The target is a bacterial (Pseudomonadota) peptidase S24/S26A/S26B/S26C domain-containing protein.

Target sequence: MSGGGCSELEPYALQVKGDSMSPEFWDGCIIIIDPGAQAVNGAYVVIDYDGDTIFRQFIVEGERRYLKALNEEYPVTELTGSFNVRGIVVQRAGRRRSQHKHCV

Starting nanobody, numbered sequentially along the chain: QVQLQESGGGLVQPGGSLRLSCAASGRTSGIILRSWFRQAPGKEREFVATALVSDDETFYADSVQGRFTVSRDNAKNTVYLQMNSLKPEDTAVYYCAITILRSPYSGKVYWGQGTQVTVSS

Backbone model:
């Protein structure tokens, strides 16, 4: 597996989009990605596969590798072609609950 | 293509406060997150705080929750980190970072030069 992405070797923040990793990683939460770490079984990854960049749990069973969403409404995908792990989640940032905005 | 200029670091007593600033210039379209990270000598760079560009939601590392506040001035293209109740363990070089996306999860992160914060007993 090649780690040839454009990201720096330092951890960085991304915002989760959609509900595929709910409830643990809800839509809009902030995750911290370590691009220098290797993905192991059970790691949460940002990964290039099949023309997309997505956020999933990386599962290894023998010689087979899968992408699993934590939201069970999403299908499990077997990785049968080339893929690129951009990094693994090392932290979910704590949200400070914003007050409801008003027009003043 | 994007330049980040940090300021506001310095020496402060435990319990004191500092306000860091990070001004962005150049091609700033597409910025979705403005973040602060820090790195103490011999340690890995660690997340401190981030703000969304599009709203007022803010996110923090557990170690700074309640003491640090990130804010922004969109007109000045600037993000701030207000650091209160500083402790010796907050001593580090503080880095500003921005995230620009080309598509979900795919983009680039740009870093500032860092500003030293020293909390001495």
């Amino acid at each position: 597996m090649s780690g040839g992405g454009c990201s720096e070797l330092e951890p960085y923040a991304l915002q989760v989009k959609g509900d595929s990793m709910s409830p643990e990683f809800w839509d809009g939460c902030i995750i911290i990605i370590d691009p220098g770490a290797q993905a192991v079984n059970g790691a949460y990854v940002v990964i290039d596969y099949d023309g997309d960049t997505i956020f999933r749990q990386f599962i290894v069973e023998g010689e087979r590798r899968y992408l699993k969403a934590l939201n069970e409404e999403y299908p499990v995908t077997e990785l049968t072609g080339s893929f690129n792990v951009r990094g693994i989640v090392v932290q979910r940032a704590g949200r400070r609950r914003s007050q409801h905005k008003h027009c003043v | 293509q994007v330049q980040l200029q940090e300021s506001g670091g310095g020496l402060v007593q435990p319990g004191g406060s500092l306000r860091l600033s990070c001004a962005a210039s150049g091609r700033t379209s597409g910025i979705i997150l403005r973040s602060w990270f820090r790195q103490a000598p011999g340690k890995e760079r660690e997340f401190v705080a981030t703000a969304l560009v599009s709203d007022d939601e803010t996110f923090y590392a557990d170690s700074v929750q309640g003491r640090f506040t990130v804010s922004r001035d969109n007109a000045k293209n600037t993000v701030y980190l207000q650091m209160n109740s500083l402790k010796p363990e907050d001593t580090a070089v503080y880095y500003c970072a921005i995230t620009i996306l080309r598509s979900p999860y795919s983009g680039k992160v740009y870093w500032g030069q860092g500003t030293q914060v020293t909390v001495s007993s």

Every structure here is a prediction, and every verdict on binding is drawn from those predictions without any measurement.

## Mutant 1: Leu52Val and Tyr105Trp

We begin with two substitutions in the binder. Leu52, in CDR2, rests against target Gln15. Tyr105, in CDR3, contacts target Val16, Val46, Thr53, Ile54 and Phe55, and hydrogen-bonds to the Lys17 backbone.

The pair is predicted to be very harmful, and no reliable pose emerges. Tryptophan may be too bulky, but we cannot separate the two effects. The starting design remains the incumbent.

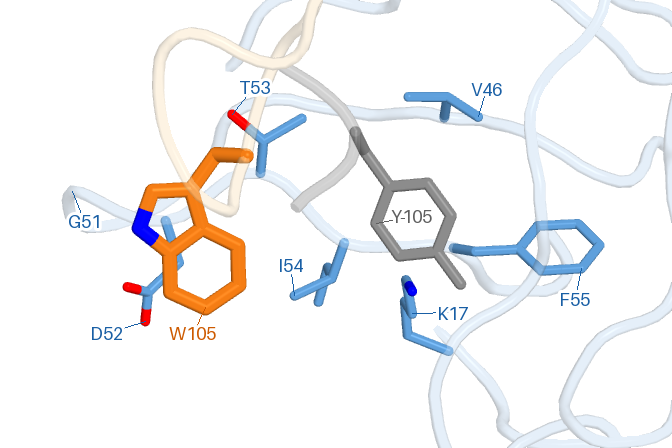
Tyr105Trp laid onto the earlier pose near Lys17, Val46 and Phe55, with the old side chain gray, the new one orange and target residues blue. Each close-up shows one of several predicted models, with close polar atoms joined by dashes; the text goes by what most predictions agree on, which may be fewer bonds.

## Mutant 2: Gly107Leu

Gly107, in the binder's CDR3, only grazes target Arg86. With leucine here, the modelled interaction gets much weaker. The complex has no dependable pose, so we can only guess that leucine crowds the site or disturbs the loop.

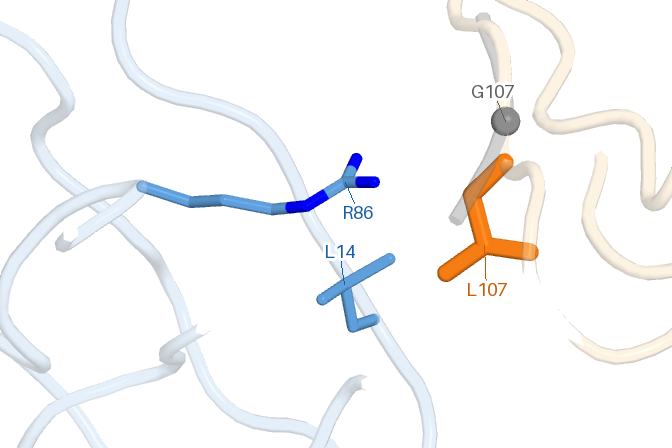
Gly107Leu with target Leu14 and Arg86.

## Mutant 3: Leu33Pro and Tyr105Asn

Binder Leu33, in CDR1, lies against target Ala13, Leu14 and Ile30, while Tyr105 occupies the largely hydrophobic patch around Val46 and Phe55.

This mutant underperforms badly in silico, and its placement is uncertain. Proline could distort the backbone, and asparagine offers little nonpolar surface. Either might be responsible.

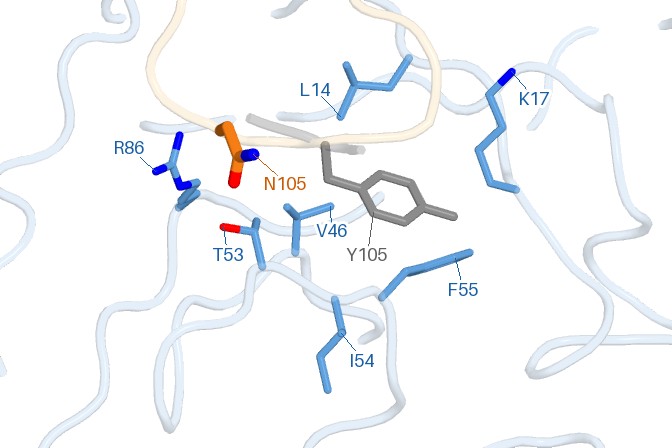
Tyr105Asn laid onto the earlier pose, near target Val46, Thr53 and Phe55.

## Mutant 4: Asp56Leu

Asp56, in the binder's CDR2, makes no lasting contact with the target. Replacing it is predicted to impair binding severely. No trustworthy pose results, and the contacts do not tell us why.

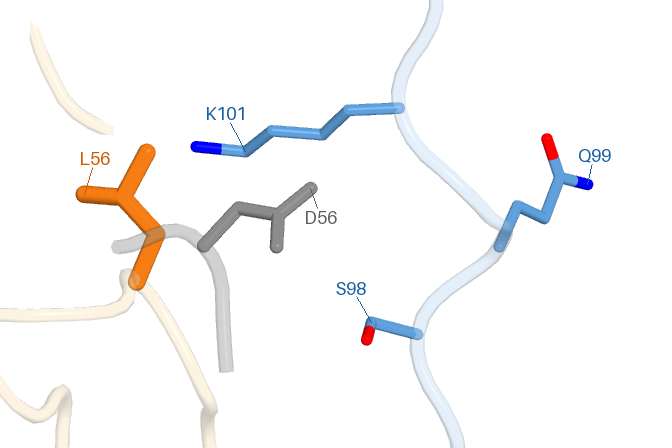
Asp56Leu laid onto the earlier pose, with target Ser98, Gln99 and Lys101.

## Mutant 5: Gly107Pro

We return to the binder glycine that brushes target Arg86. Proline is predicted to be helpful, and this mutant becomes the incumbent.

Pro107 settles against target Tyr12 and Leu14. Its compact ring probably adds nonpolar contact while restraining CDR3, a combination that the longer, more flexible leucine cannot offer.

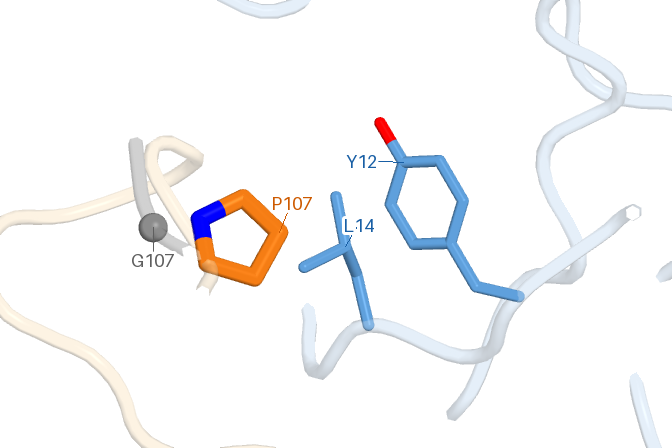
Gly107Pro with target Tyr12 and Leu14.

## Mutant 6: Leu52Ile and Leu101Gln

Binder Leu52 touches target Gln15, while Leu101, in CDR3, has no consistent partner. The modelled interaction gets stronger, and both substitutions join Pro107 in the new incumbent.

Ile52 now meets target Ile30. Gln101 lies against target Leu14 and Gln15 and hydrogen-bonds to the Gln15 backbone. In the framework, Phe37 gains target Ala13 and Ile32, and Gln65 bonds to target Arg96. A hydrophobic partner for Ile30 and an amide for the backbone both make chemical sense, but we cannot divide the credit.

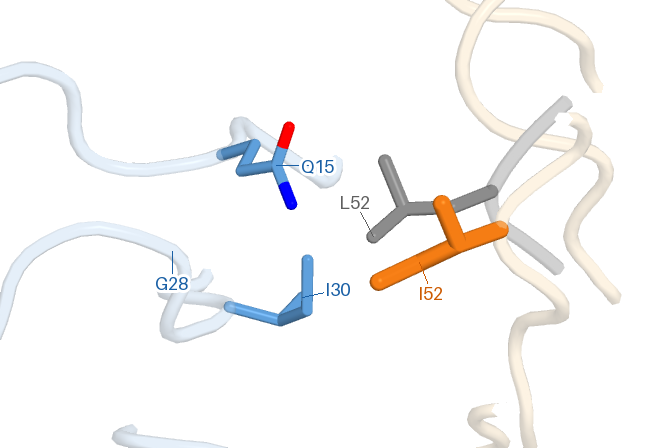
Leu52Ile with target Gln15, Gly28 and Ile30.

## Mutant 7: Tyr105His

In the incumbent, binder Tyr105 contacts target Leu14, Val16, Lys17, Val46, Thr53, Ile54 and Phe55, still bonding to the Lys17 backbone.

Histidine is far inferior by the score. It holds no stable contact, and binder Phe37 and Gln101 lose some packing too. Its smaller, more polar ring seems poorly suited to this patch.

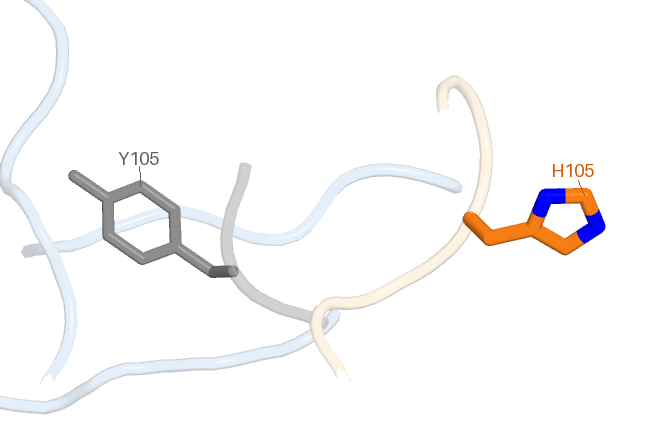
Tyr105His, with the old binder laid onto the new pose.

## Mutant 8: Tyr105Leu

Next, leucine replaces the binder ring that spans target Leu14 to Phe55. The mutant underperforms the incumbent in silico.

Leu105 keeps target Val46, Thr53, Ile54 and Phe55 but misses Leu14, Val16 and Lys17. It apparently has suitable chemistry without the shape to cover both sides of the patch.

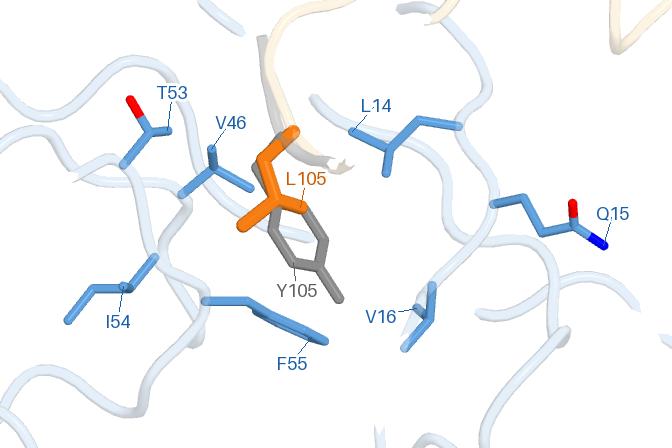
Tyr105Leu with target Val16, Val46, Thr53 and Phe55.

## Mutant 9: Tyr105Ser

Serine keeps a hydroxyl but gives up the binder ring that lies on target Val46 and Phe55. This is predicted to be very harmful.

Only a backbone hydrogen bond with target Thr53 is left at this position. A small polar residue presumably cannot replace the buried nonpolar surface.

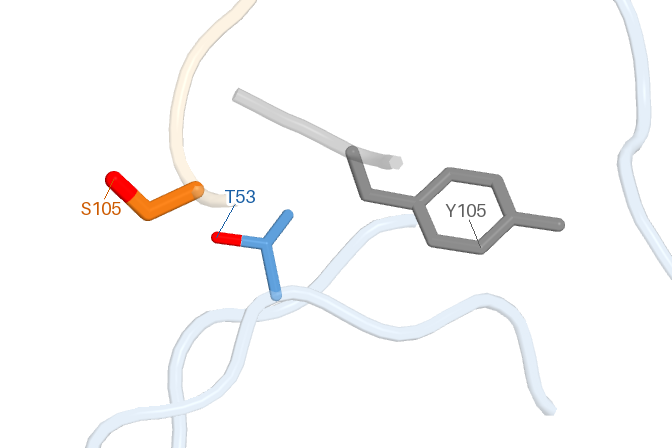
Tyr105Ser near target Thr53, with the old binder laid onto the new pose.

## Mutant 10: Pro104Trp

Pro104, in the binder's CDR3, leans on target Lys17. With tryptophan, the modelled interaction gets weaker.

Trp104 still touches Lys17, but neighbouring Tyr105 no longer packs there, and binder Phe37 loses target Ala13 and Ile32. Added bulk or lost rigidity may shift the loop.

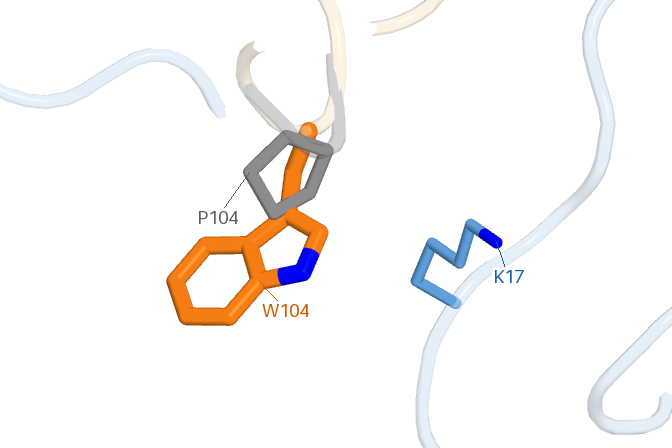
Pro104Trp with target Lys17.

## Mutant 11: Tyr105Phe and Lys108Asp

Binder Tyr105 covers its patch and bonds to the target's Lys17 backbone, while Lys108, also in CDR3, has no regular contact. Together the substitutions are predicted to be harmless, with no clear gain, so the incumbent stays.

Phe105 loses the hydrogen bond and target Val46 but keeps the other packing. Asp108 remains unengaged, and binder Ile32 picks up target Gln15. The ring seems to do most of the work.

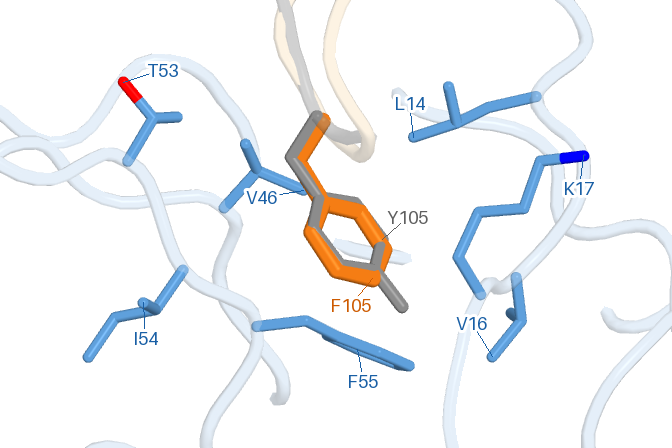
Tyr105Phe with target Leu14, Val16, Lys17 and Phe55.

## Mutant 12: Gln101Glu and Ser106Gly

Binder Gln101 contacts target Leu14 and Gln15, including the Gln15 backbone, and Ser106, in CDR3, hydrogen-bonds to target Arg86. The pair is predicted to impair binding greatly.

Glu101 forms a salt bridge with target Lys17 instead, and Gly106 merely skims Thr53 and Arg86. Binder Gln65 and Phe68 also lose their bonds to target Arg96. The salt bridge apparently cannot repay these losses, though neither substitution is tested alone.

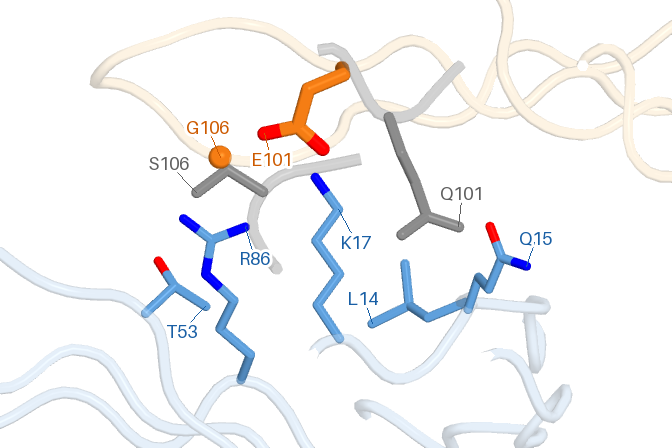
Gln101Glu and Ser106Gly with target Gln15, Lys17 and Arg86.

## Mutant 13: Gln101Thr and Tyr105Ile

These substitutions replace the binder residues that bond to the target backbone at Gln15 and Lys17. By the score, the mutant is greatly inferior.

Thr101 has no persistent contact, and Ile105 hardly reaches target Thr53 and Arg86. Both shorter, branched side chains may lack the necessary reach.

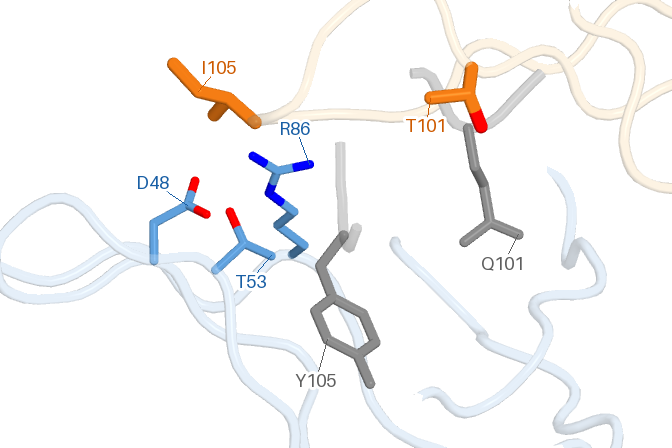
Tyr105Ile and Gln101Thr near target Asp48, Thr53 and Arg86, with the old binder laid onto the new pose.

## Mutant 14: Thr99Gln and Tyr105Lys

Thr99, in the binder's CDR3, hydrogen-bonds to the backbone of target Ala13, and Tyr105 fills its patch. The modelled interaction becomes far weaker.

Gln99 only grazes target Tyr12 and Ala13, and Lys105 does the same at Gly51 and Thr53. Glutamine may be too long for the bond, and burying lysine's charge would be costly, but their effects are entangled.

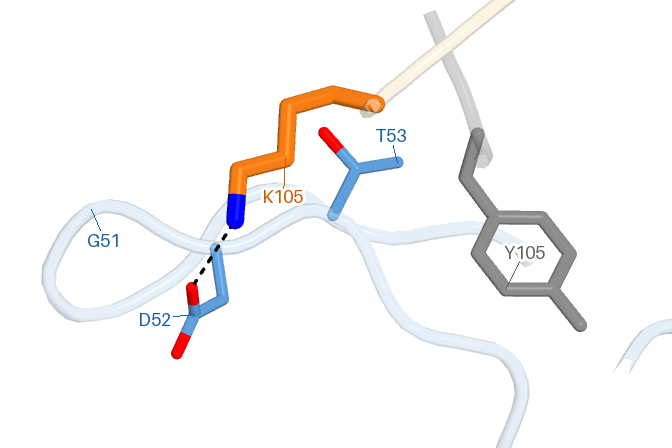
Tyr105Lys near target Gly51, Asp52 and Thr53, with the old binder laid onto the new pose.

## Mutant 15: Phe59Gln

Over in CDR2, binder Phe59 lies across target Ile30, Ala93, Gly94 and Arg95. Glutamine is predicted to be harmful.

Gln59 retains only Ala93. Its neighbours Thr58 and Tyr60 also lose their backbone hydrogen bonds to target Arg96 and Gly94, respectively. The ring probably holds this target loop where the two backbones can pair.

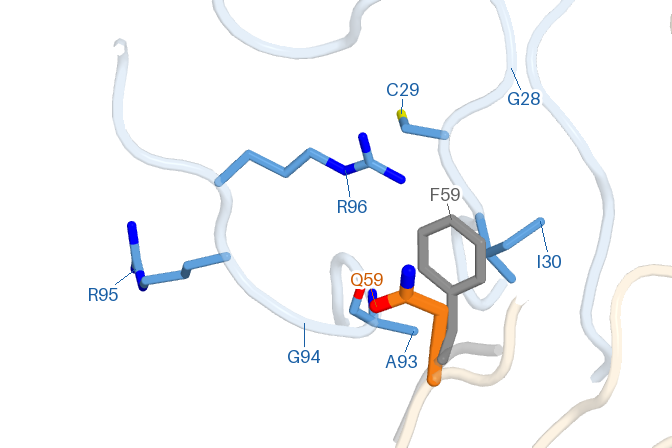
Phe59Gln with target Ile30, Ala93, Gly94 and Arg95.

## Mutant 16: Tyr105Phe

Here the only change is removal of the binder hydroxyl near the target's Lys17 backbone. The mutant is about level with the incumbent in silico and does not replace it.

Phe105 keeps all of tyrosine's packing and loses just the hydrogen bond, which suggests that bond is dispensable.

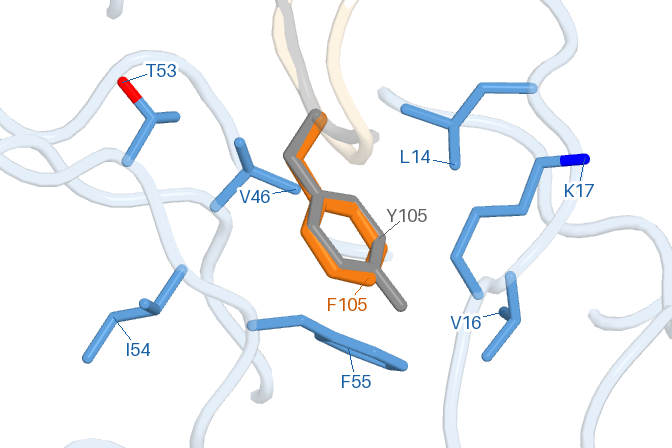
Tyr105Phe with target Lys17, Val46, Ile54 and Phe55.

## Mutant 17: Leu33Ile and Tyr105Met

Binder Leu33 contacts target Ala13, Leu14 and Ile30, and Tyr105 covers the patch around Phe55. This pair underperforms by a wide margin in silico.

Yet Ile33 keeps the same partners, and Met105 loses only Ile54 and the Lys17 hydrogen bond. The contacts do not account for so large a drop. Flexible methionine may fit less snugly than a ring, or isoleucine may strain CDR1.

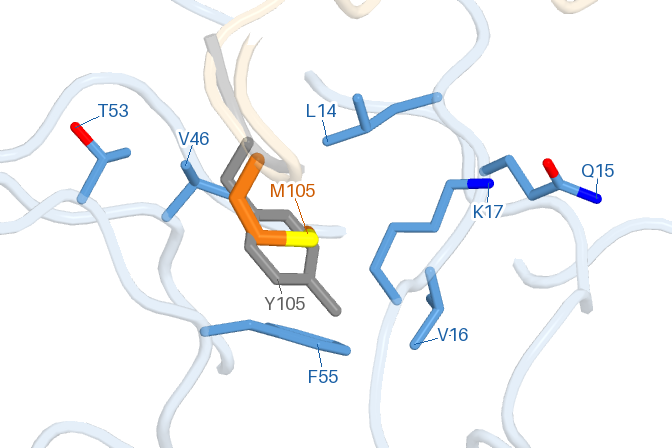
Tyr105Met with target Leu14, Val16, Val46 and Phe55.

## Mutant 18: Tyr105Ala

Alanine trims to a methyl group the binder side chain that reaches target Val16, Val46 and Phe55. The substitution is predicted to impair binding sharply.

Ala105 scarcely touches target Thr53, and binder Gln101 and Gln65 lose their hydrogen bonds. The ring probably steadies the wider interface too.

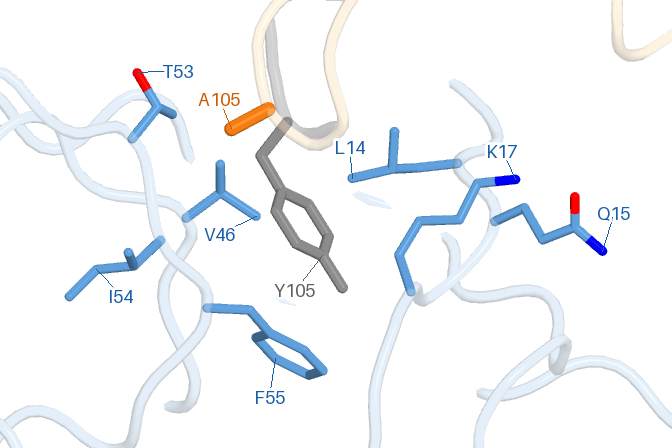
Tyr105Ala with target Val46, Thr53, Ile54 and Phe55.

## The design and its target

The best design is mutant 6, carrying Leu52Ile, Leu101Gln and Gly107Pro. It far outperforms the starting nanobody in silico, and its interface is predicted with confidence.

Final sequence: QVQLQESGGGLVQPGGSLRLSCAASGRTSGIILRSWFRQAPGKEREFVATAIVSDDETFYADSVQGRFTVSRDNAKNTVYLQMNSLKPEDTAVYYCAITIQRSPYSPKVYWGQGTQVTVSS

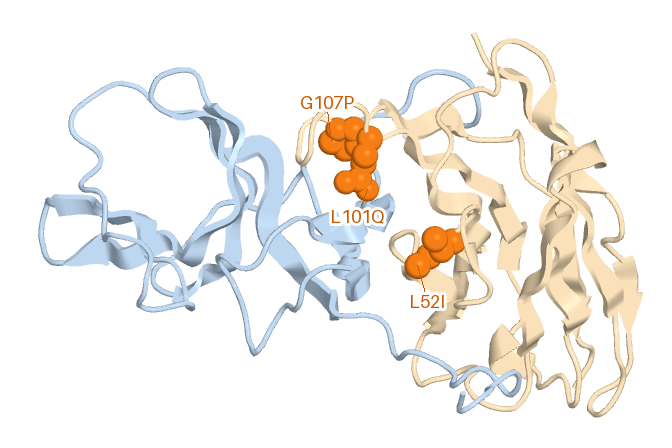
The final complex, with the target pale blue, the binder pale orange and the substituted side chains as orange spheres.

So what does this target want? The predictions favor tyrosine or phenylalanine at binder position 105, covering the patch around target Val16, Val46 and Phe55. They also favor Phe59, bridging target Ile30 and the loop from Ala93 to Arg95, and compact prolines at binder positions 104 and 107. Binder Ile52 against target Ile30 and Gln101 at the target's Gln15 backbone are favored as a pair.

Binder Leu33, Thr99 and Ser106 look worth keeping, although each is changed only alongside another residue. Framework Phe37 and Phe47 supply further nonpolar contact in the model, but are untested.

The predictions argue against small, polar or aliphatic replacements at binder position 105, glutamine at 59, tryptophan at 104 and leucine at 107. They also disfavor leucine at 56, a reminder that a residue can matter without steadily touching the target.